# Designing a minibinder against a DUF4164 family protein

The target is a DUF4164 family protein: MKKPNLKKPSKVERARTRLDGAVTRLEKALDRRLDSLPDGAGKPAAETPSALVEELESLRDENANLKGLNEIVTTRLDAAIGRLRTAIGD

The starting minibinder: SVERLKRKLDVIAATKRSLQINKRGLERRMRRNPGSNEEPNMREAEVKSAAIDYAQAGWDYVSAELEVAKAAEAAASGGHH

Predicted complex (target, then binder):
Amino acid sequence: MKKPNLKKPSKVERARTRLDGAVTRLEKALDRRLDSLPDGAGKPAAETPSALVEELESLRDENANLKGLNEIVTTRLDAAIGRLRTAIGD
Amino acid sequence: SVERLKRKLDVIAATKRSLQINKRGLERRMRRNPGSNEEPNMREAEVKSAAIDYAQAGWDYVSAELEVAKAAEAAASGGHH
Repeated sequence: MKKPNLKKPSKVERARTRLDGAVTRLEKALDRRLDSLPDGAGKPAAETPSALVEELESLRDENANLKGLNEIVTTRLDAAIGRLRTAIGD
Repeated sequence: SVERLKRKLDVIAATKRSLQINKRGLERRMRRNPGSNEEPNMREAEVKSAAIDYAQAGWDYVSAELEVAKAAEAAASGGHH
């Protein structure tokens, strides 16, 4: 026999926790990559030889965007659900 | 806002595929030249692996939020009780 549990979706909370952990691990990996050499490009005048570096920067920007989206979406959905519960409750 | 979440899912999927292709190429290069597994290659592989994990977790999170948003829309449009 199962009771409905409607406080908060546990799938969303678990996925959020995993995303936060993945963000931290990516930031650490990027820091290690930047801390370990190479000392080749002192100035930004030359193109970076690796499309990989551009892709990693894009992922870092997307990571920051996803963190912001996560906060905004969670706040707005919680407010919308609260308004719906009030309307149904009479 | 459901369309924004779907667009984010598409971007995440494309990024993950590109990273997997690059990781396979790096692994194949390391297999062909085992005596030249240098620390920069190992650091690059670590970053790609972490980015793949991030893309998967992002997909799972945005998918879960999309399910919540769909359920809220359905409840708002179909509720007569």

All structures and changes in binding described here are computed predictions, not measurements.

## Both helices of the binder

With the binder's leucine 19 changed to alanine, would it hold the target more firmly? Yes, more firmly than the starting design, according to the prediction. Position 19 lies in helix 1, and neither side chain keeps a steady contact with the target. The binder shifts, however, bringing its Tyr54 against target Leu77 and its Ala64 against target Lys11. The smaller residue may help indirectly by letting the helices settle differently. This variant becomes the template, the best design so far, on which the next replacement is made.

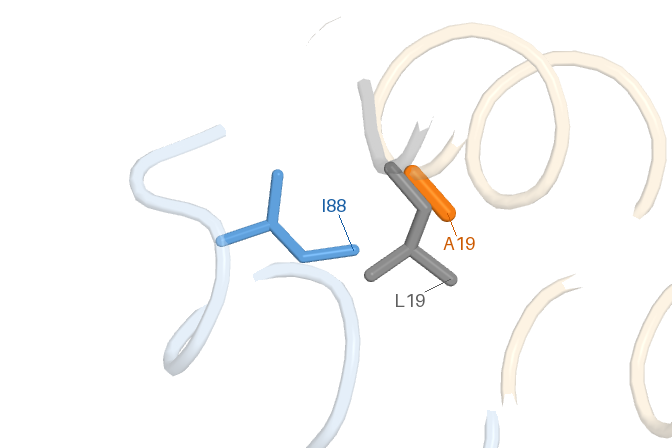
Leucine 19 to alanine, with the earlier binder laid onto the new pose, showing the old side chain in gray, the new one in orange and target Ile88 in blue. Here and below, any dashes link polar atoms that lie close in one sampled model; only those that persist from model to model count as bonds in the text.

Does changing the binder's glutamate 44 to asparagine push affinity up or down? Predicted affinity goes up. In helix 2, Glu44 rests against target Arg33 without forming a salt bridge, despite their opposite charges. Asn44 keeps that contact and adds a hydrogen bond, which suggests that the shorter amide is better placed to meet the arginine. Asn44 joins Ala19 in the template.

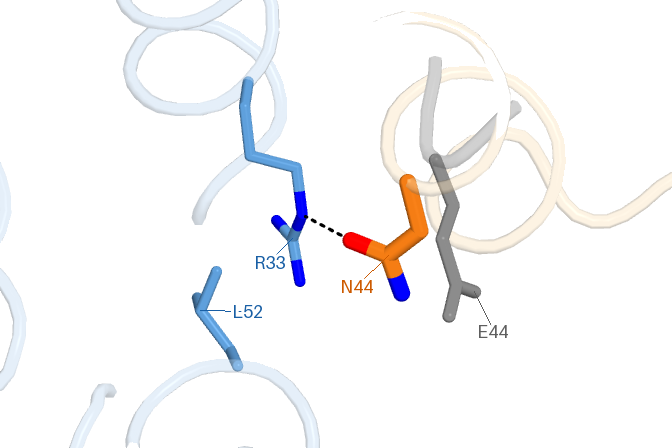
Glutamate 44 to asparagine beside target Arg33 and Leu52, with the earlier binder laid onto the new pose.

Does changing the binder's threonine 15 to glutamine disrupt association with the target? Yes, modelled association is severely disrupted. Thr15, in helix 1, sits against target Glu62, which Gln15 only grazes. As the binder shifts, its Val11 leaves target Asn65 and its Tyr54 leaves target Glu62 and Leu77. New contacts with target Arg18, Leu59 and Asn63 do not compensate. The compact threonine probably suits the spacing here, and it stays.

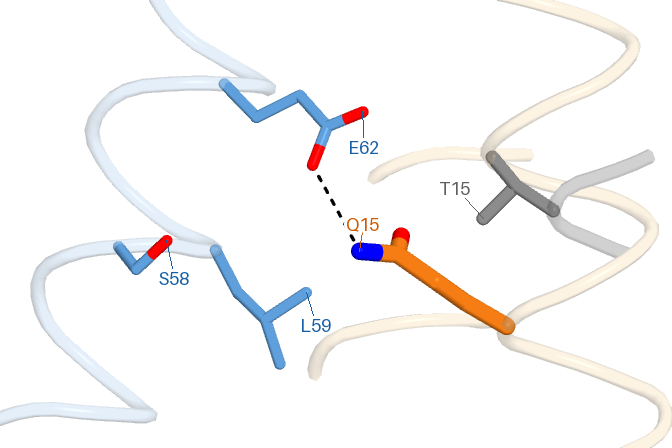
Threonine 15 to glutamine, with target Ser58, Leu59 and Glu62.

## Toward the ends of the helices

Does the binder's tyrosine 61 to phenylalanine variant enhance binding? No, it reduces predicted binding. From helix 2, either ring lies against target Ala15, Arg16, Leu19 and Leu69. Phenylalanine lacks the hydroxyl, though, and loses both the hydrogen bond to the backbone of target Leu69 and the contact with target Asn70. Elsewhere, binder Leu5 parts from target Leu69, and binder Tyr54 loses its hydrogen bond to target Asn63. The hydroxyl seems to help fix the ring in place, and the template keeps Tyr61.

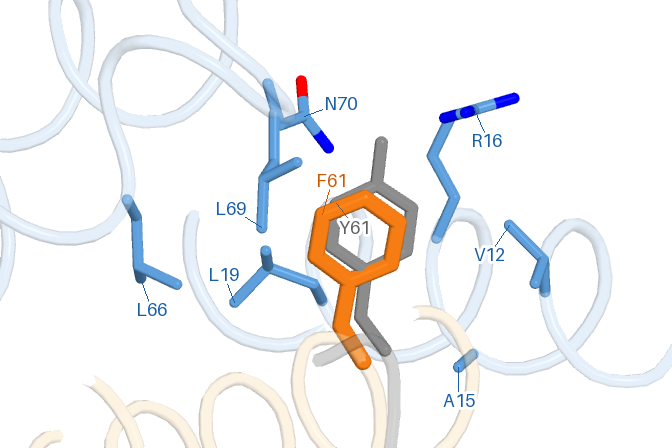
Tyrosine 61 to phenylalanine, with target Val12, Ala15, Arg16, Leu19, Leu66, Leu69 and Asn70.

Does changing the binder's proline 40 to tyrosine tend to improve or spoil binding? It is predicted to spoil it badly. Pro40 only brushes target Arg33, yet the tyrosine variant cannot be placed on the target with confidence. Proline often suits the first turn of a helix, so its value may lie in shaping the start of helix 2. Pro40 remains.

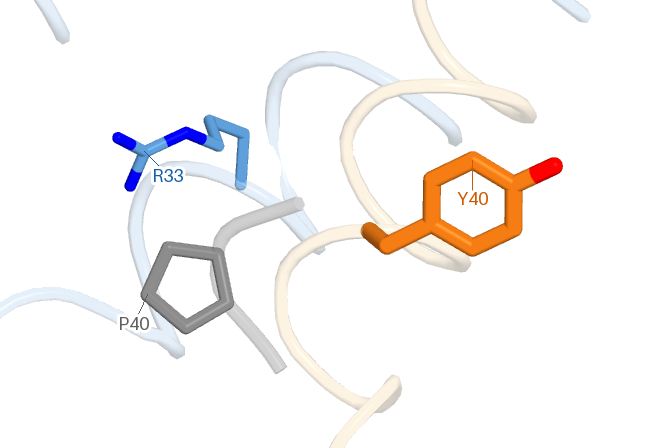
Proline 40 to tyrosine near target Arg33, with the variant laid onto the template's pose.

Does changing the binder's glutamate 65 to lysine undermine what the template does well? Yes, it greatly undermines computed binding. Glu65, in helix 2, makes only slight contact with target Val12, and with lysine no reliable binding arrangement emerges. This stretch of the target is rich in lysine and arginine, so a positive charge may be unwelcome. The replacement is dropped.

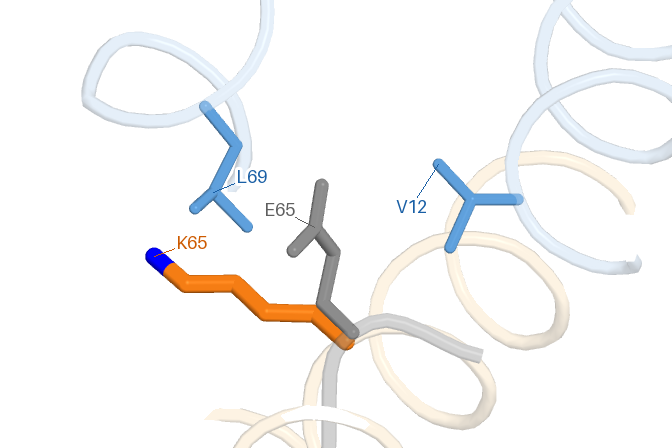
Glutamate 65 to lysine near target Val12 and Leu69, with the variant laid onto the template's pose.

Would the binder grip more firmly with its leucine 5 changed to phenylalanine? No, it is expected to grip far less firmly. Leu5, early in helix 1, makes a hydrophobic contact with target Leu69. Phenylalanine is also hydrophobic, but it leaves the binder's placement uncertain, perhaps because the rigid ring is too bulky. The template keeps Leu5.

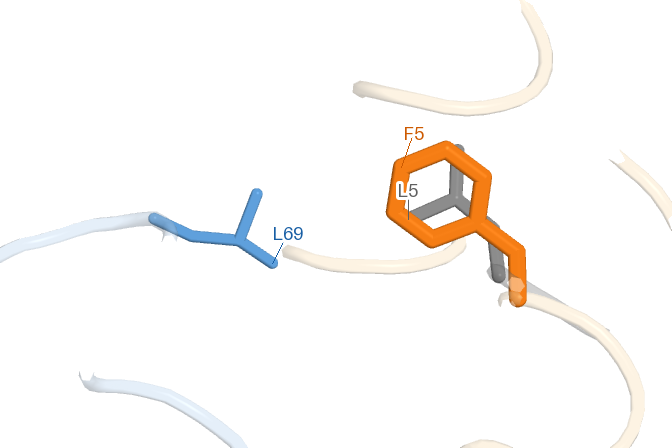
Leucine 5 to phenylalanine near target Leu69, with the variant laid onto the template's pose.

## The loop and the middle of helix 2

Which way does changing the binder's serine 36 to valine move affinity? Up, and by a large predicted margin. Position 36 lies in the loop between the helices, where neither residue has a lasting contact with the target, so the contacts do not explain the gain. One possibility is that the branched valine restricts the loop to a useful shape. Val36 is carried forward with Ala19 and Asn44.

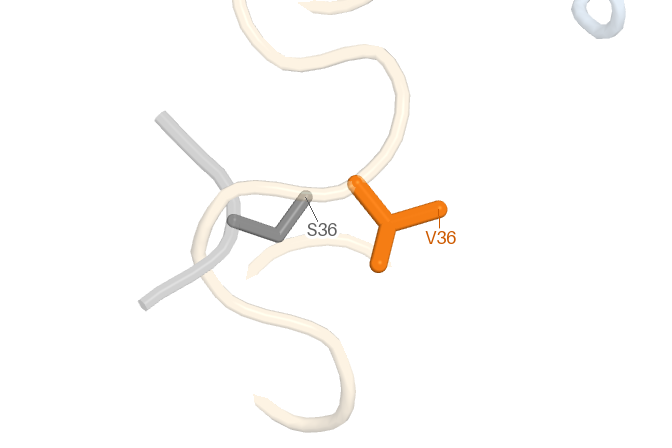
Serine 36 to valine, with no target residue close enough to be drawn.

Is association disrupted when the binder's alanine 51 changes to leucine? Yes, predicted association falls sharply. Ala51, in helix 2, lightly touches target Leu26, Glu55, Leu59 and Glu62. Leucine presses more closely against Leu26 and Glu62 but no longer meets the other two. The space probably suits only a small residue, and a larger hydrophobic group may sit poorly beside a glutamate. Ala51 stays.

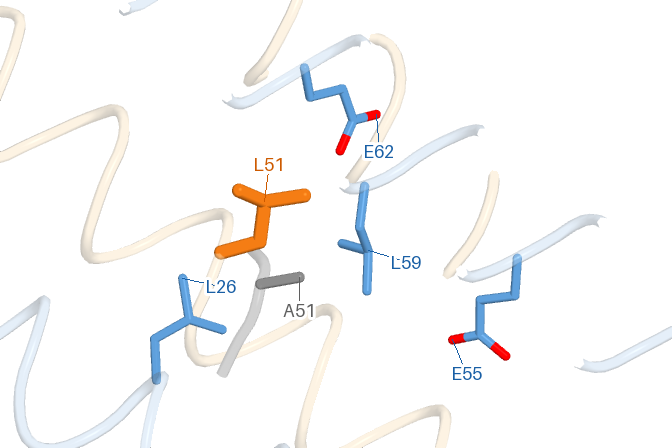
Alanine 51 to leucine, with target Leu26, Glu55, Leu59 and Glu62.

Does changing the binder's asparagine 37 to leucine enhance binding? No, modelled binding is much reduced. Asn37 rests against Ala46 in a target loop, whereas the leucine variant has no dependable position on the target. Asparagine can adopt turn conformations that leucine disfavors, so the binder's loop may need it for its shape. The template retains Asn37.

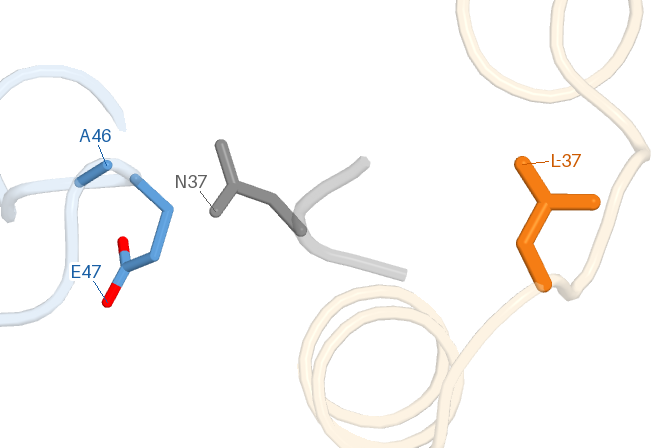
Asparagine 37 to leucine near target Ala46 and Glu47, with the variant laid onto the template's pose.

## Along the face of helix 2

Is binding improved or spoiled by changing the binder's glutamate 65 to glutamine? In the prediction it is badly spoiled. In the current template Glu65 lies against target Val12, which Gln65 only skims. Glutamine has nearly the same shape but no charge. Taken with the lysine trial, this suggests that the negative charge matters, although no salt bridge is seen here. Glu65 is kept.

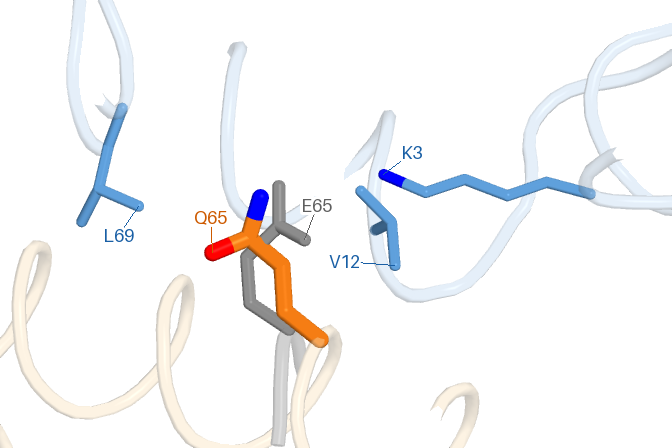
Glutamate 65 to glutamine, with target Lys3, Val12 and Leu69.

Does changing the binder's glutamate 46 to aspartate undermine the template's hold? Yes, the predicted hold is far weaker. Glu46 forms a salt bridge with target Arg32. Aspartate has the same charge but is one carbon shorter, and it loses the bridge and merely brushes target Ala29. Binder Asp53 gains a salt bridge with target Arg25, and binder Arg43 is no longer close to the like charge of target Arg32, but these changes do not offset the loss. Reach appears to matter, and Glu46 stays.

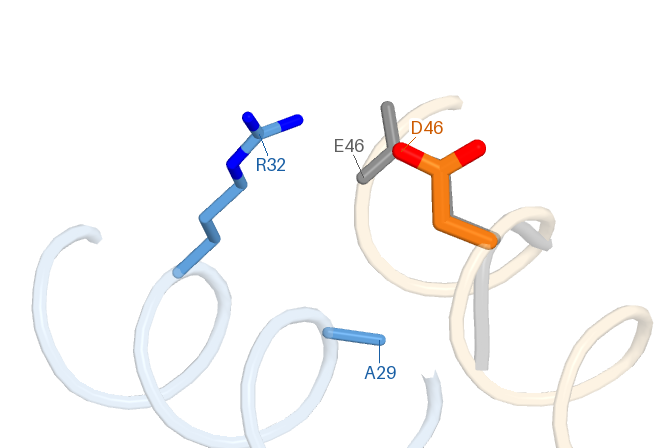
Glutamate 46 to aspartate, with target Ala29 and Arg32.

Would changing the binder's glycine 58 to isoleucine give a firmer hold? No, the computed hold is much looser. Gly58 just touches target Leu19 and Leu66, while isoleucine meets target Leu69 in a shifted complex. Binder Leu5 now reaches target Leu84, binder Ile12 takes over from Tyr54 against target Leu77, and binder Lys8 comes near the like charge of target Arg83. Glycine probably allows a close approach that a branched side chain blocks, and the template keeps it.

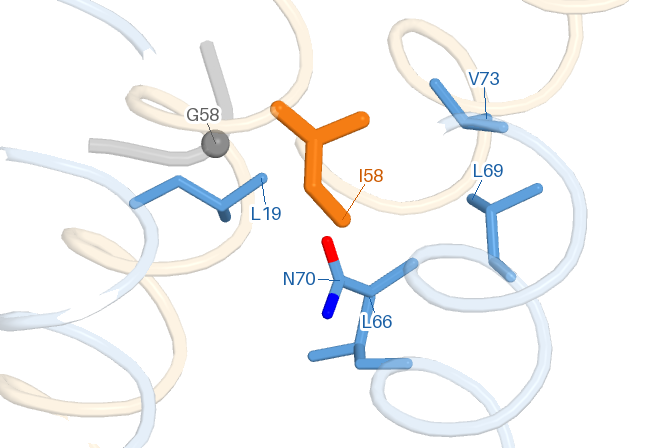
Glycine 58 to isoleucine, with target Leu19, Leu66, Leu69, Asn70 and Val73.

## Charged flanks and the aromatic core

Does changing the binder's lysine 8 to arginine raise or lower affinity? It lowers predicted affinity steeply. Lys8, in helix 1, donates a hydrogen bond to the backbone of target Asn65. Arginine loses that bond and makes only glancing contact with target Gly68 and Leu69. Both are positive, so the geometry of lysine's small amino tip is probably what counts. Lys8 remains.

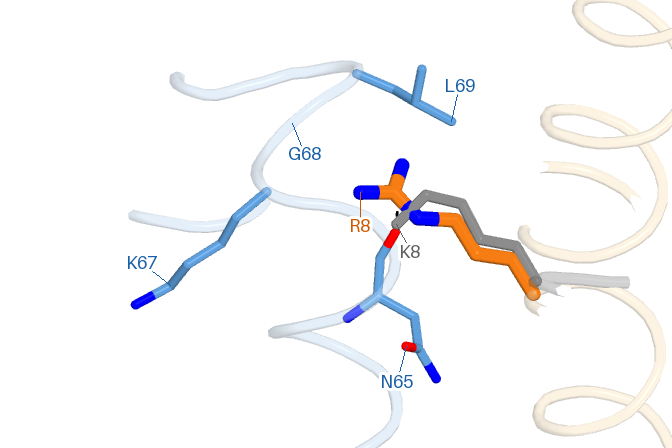
Lysine 8 to arginine, with target Asn65, Lys67, Gly68 and Leu69.

Does changing the binder's glutamate 67 to arginine disrupt association? No, modelled association is about the same. Glu67, late in helix 2, forms a salt bridge with target Lys11. Arginine puts a like charge there instead, and binder Val47 also loses contact with target Arg33. The contacts do not explain this tolerance, though a bridge at the edge of an interface may contribute little. With no clear gain, the template keeps Glu67.

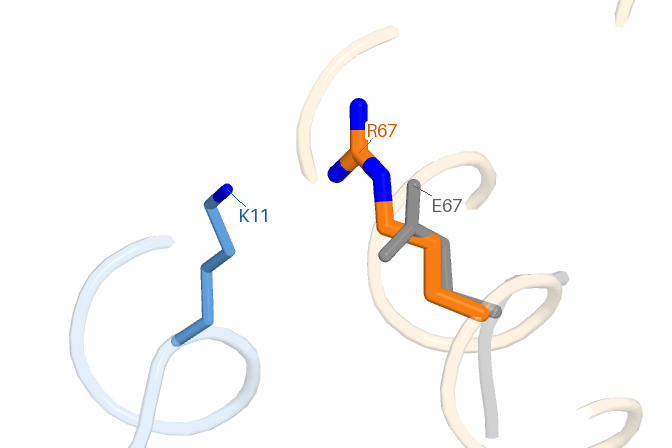
Glutamate 67 to arginine, with target Lys11.

Is binding enhanced by changing the binder's tyrosine 54 to tryptophan? No, predicted binding is reduced. From the middle of helix 2, Tyr54 nestles among target Leu19, Ala22, Val23, Leu26, Glu62, Leu66, Val73 and Leu77, and hydrogen bonds to target Asn63. Tryptophan keeps much of this packing and adds target Leu59, but loses Leu19, Val73 and the hydrogen bond. Binder Val47 again leaves target Arg33. The pocket seems better matched to tyrosine's size and hydroxyl, and Tyr54 stays.

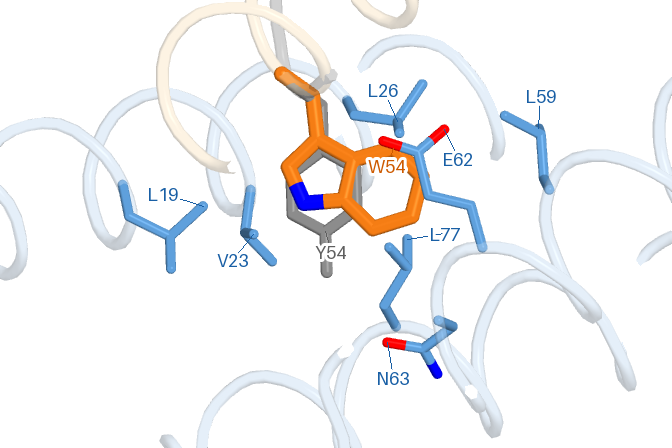
Tyrosine 54 to tryptophan, with target Leu19, Val23, Leu26, Leu59, Glu62, Asn63 and Leu77.

Does changing the binder's lysine 8 to valine undermine the template's binding? Yes, expected binding is far poorer, and the model cannot confidently position the variant. Valine's short, nonpolar side chain cannot supply the hydrogen bond to the backbone of target Asn65. As with arginine, losing that bond is a plausible cause. Lys8 is retained.

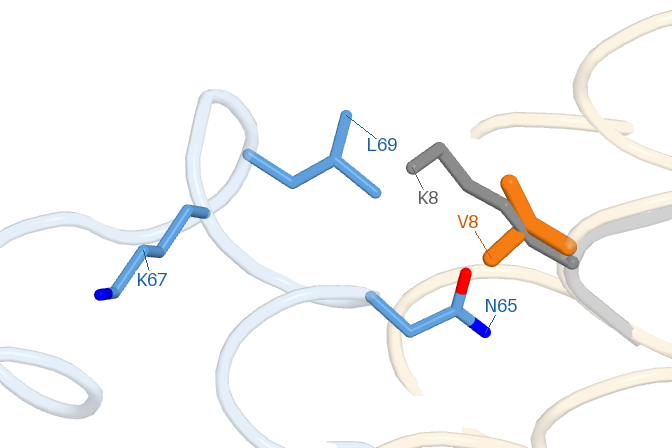
Lysine 8 to valine near target Asn65, Lys67 and Leu69, with the variant laid onto the template's pose.

## The whole interface

The best design of the series carries leucine 19 to alanine, serine 36 to valine and glutamate 44 to asparagine. Its predicted binding is far better than that of the start, and its interface is modelled with confidence.

Its sequence: SVERLKRKLDVIAATKRSAQINKRGLERRMRRNPGVNEEPNMRNAEVKSAAIDYAQAGWDYVSAELEVAKAAEAAASGGHH

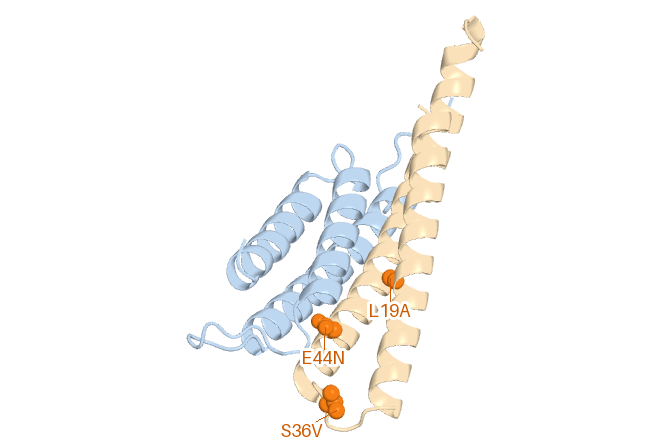
The final complex, with the target in pale blue, the binder in pale orange and the side chains that differ from the start as orange spheres.

The predictions favor a core built on two binder tyrosines, each combining broad packing with a hydrogen bond: Tyr54 to target Asn63, and Tyr61 to the backbone of target Leu69. Beside them, they favor small residues at binder positions 51 and 58. In helix 1, they favor leucine at 5 against target Leu69, lysine at 8 reaching the backbone of target Asn65, and a compact threonine at 15 against target Glu62.

Around that core, the favored binder has asparagine at 44 to hydrogen bond with target Arg33, glutamate at 46 to reach target Arg32, and glutamate at 65 beside target Val12, while position 67 tolerates a charge reversal. Binder residues with little or no target contact also count, with Ala19, Val36, Asn37 and Pro40 each preferred to the alternative tried.

The predictions argue against extra bulk at binder positions 5, 15, 51, 54 and 58, and against removing the negative charge at 65. They also discourage similar-looking replacements that give up a specific polar contact, such as arginine at 8, aspartate at 46 and phenylalanine at 61.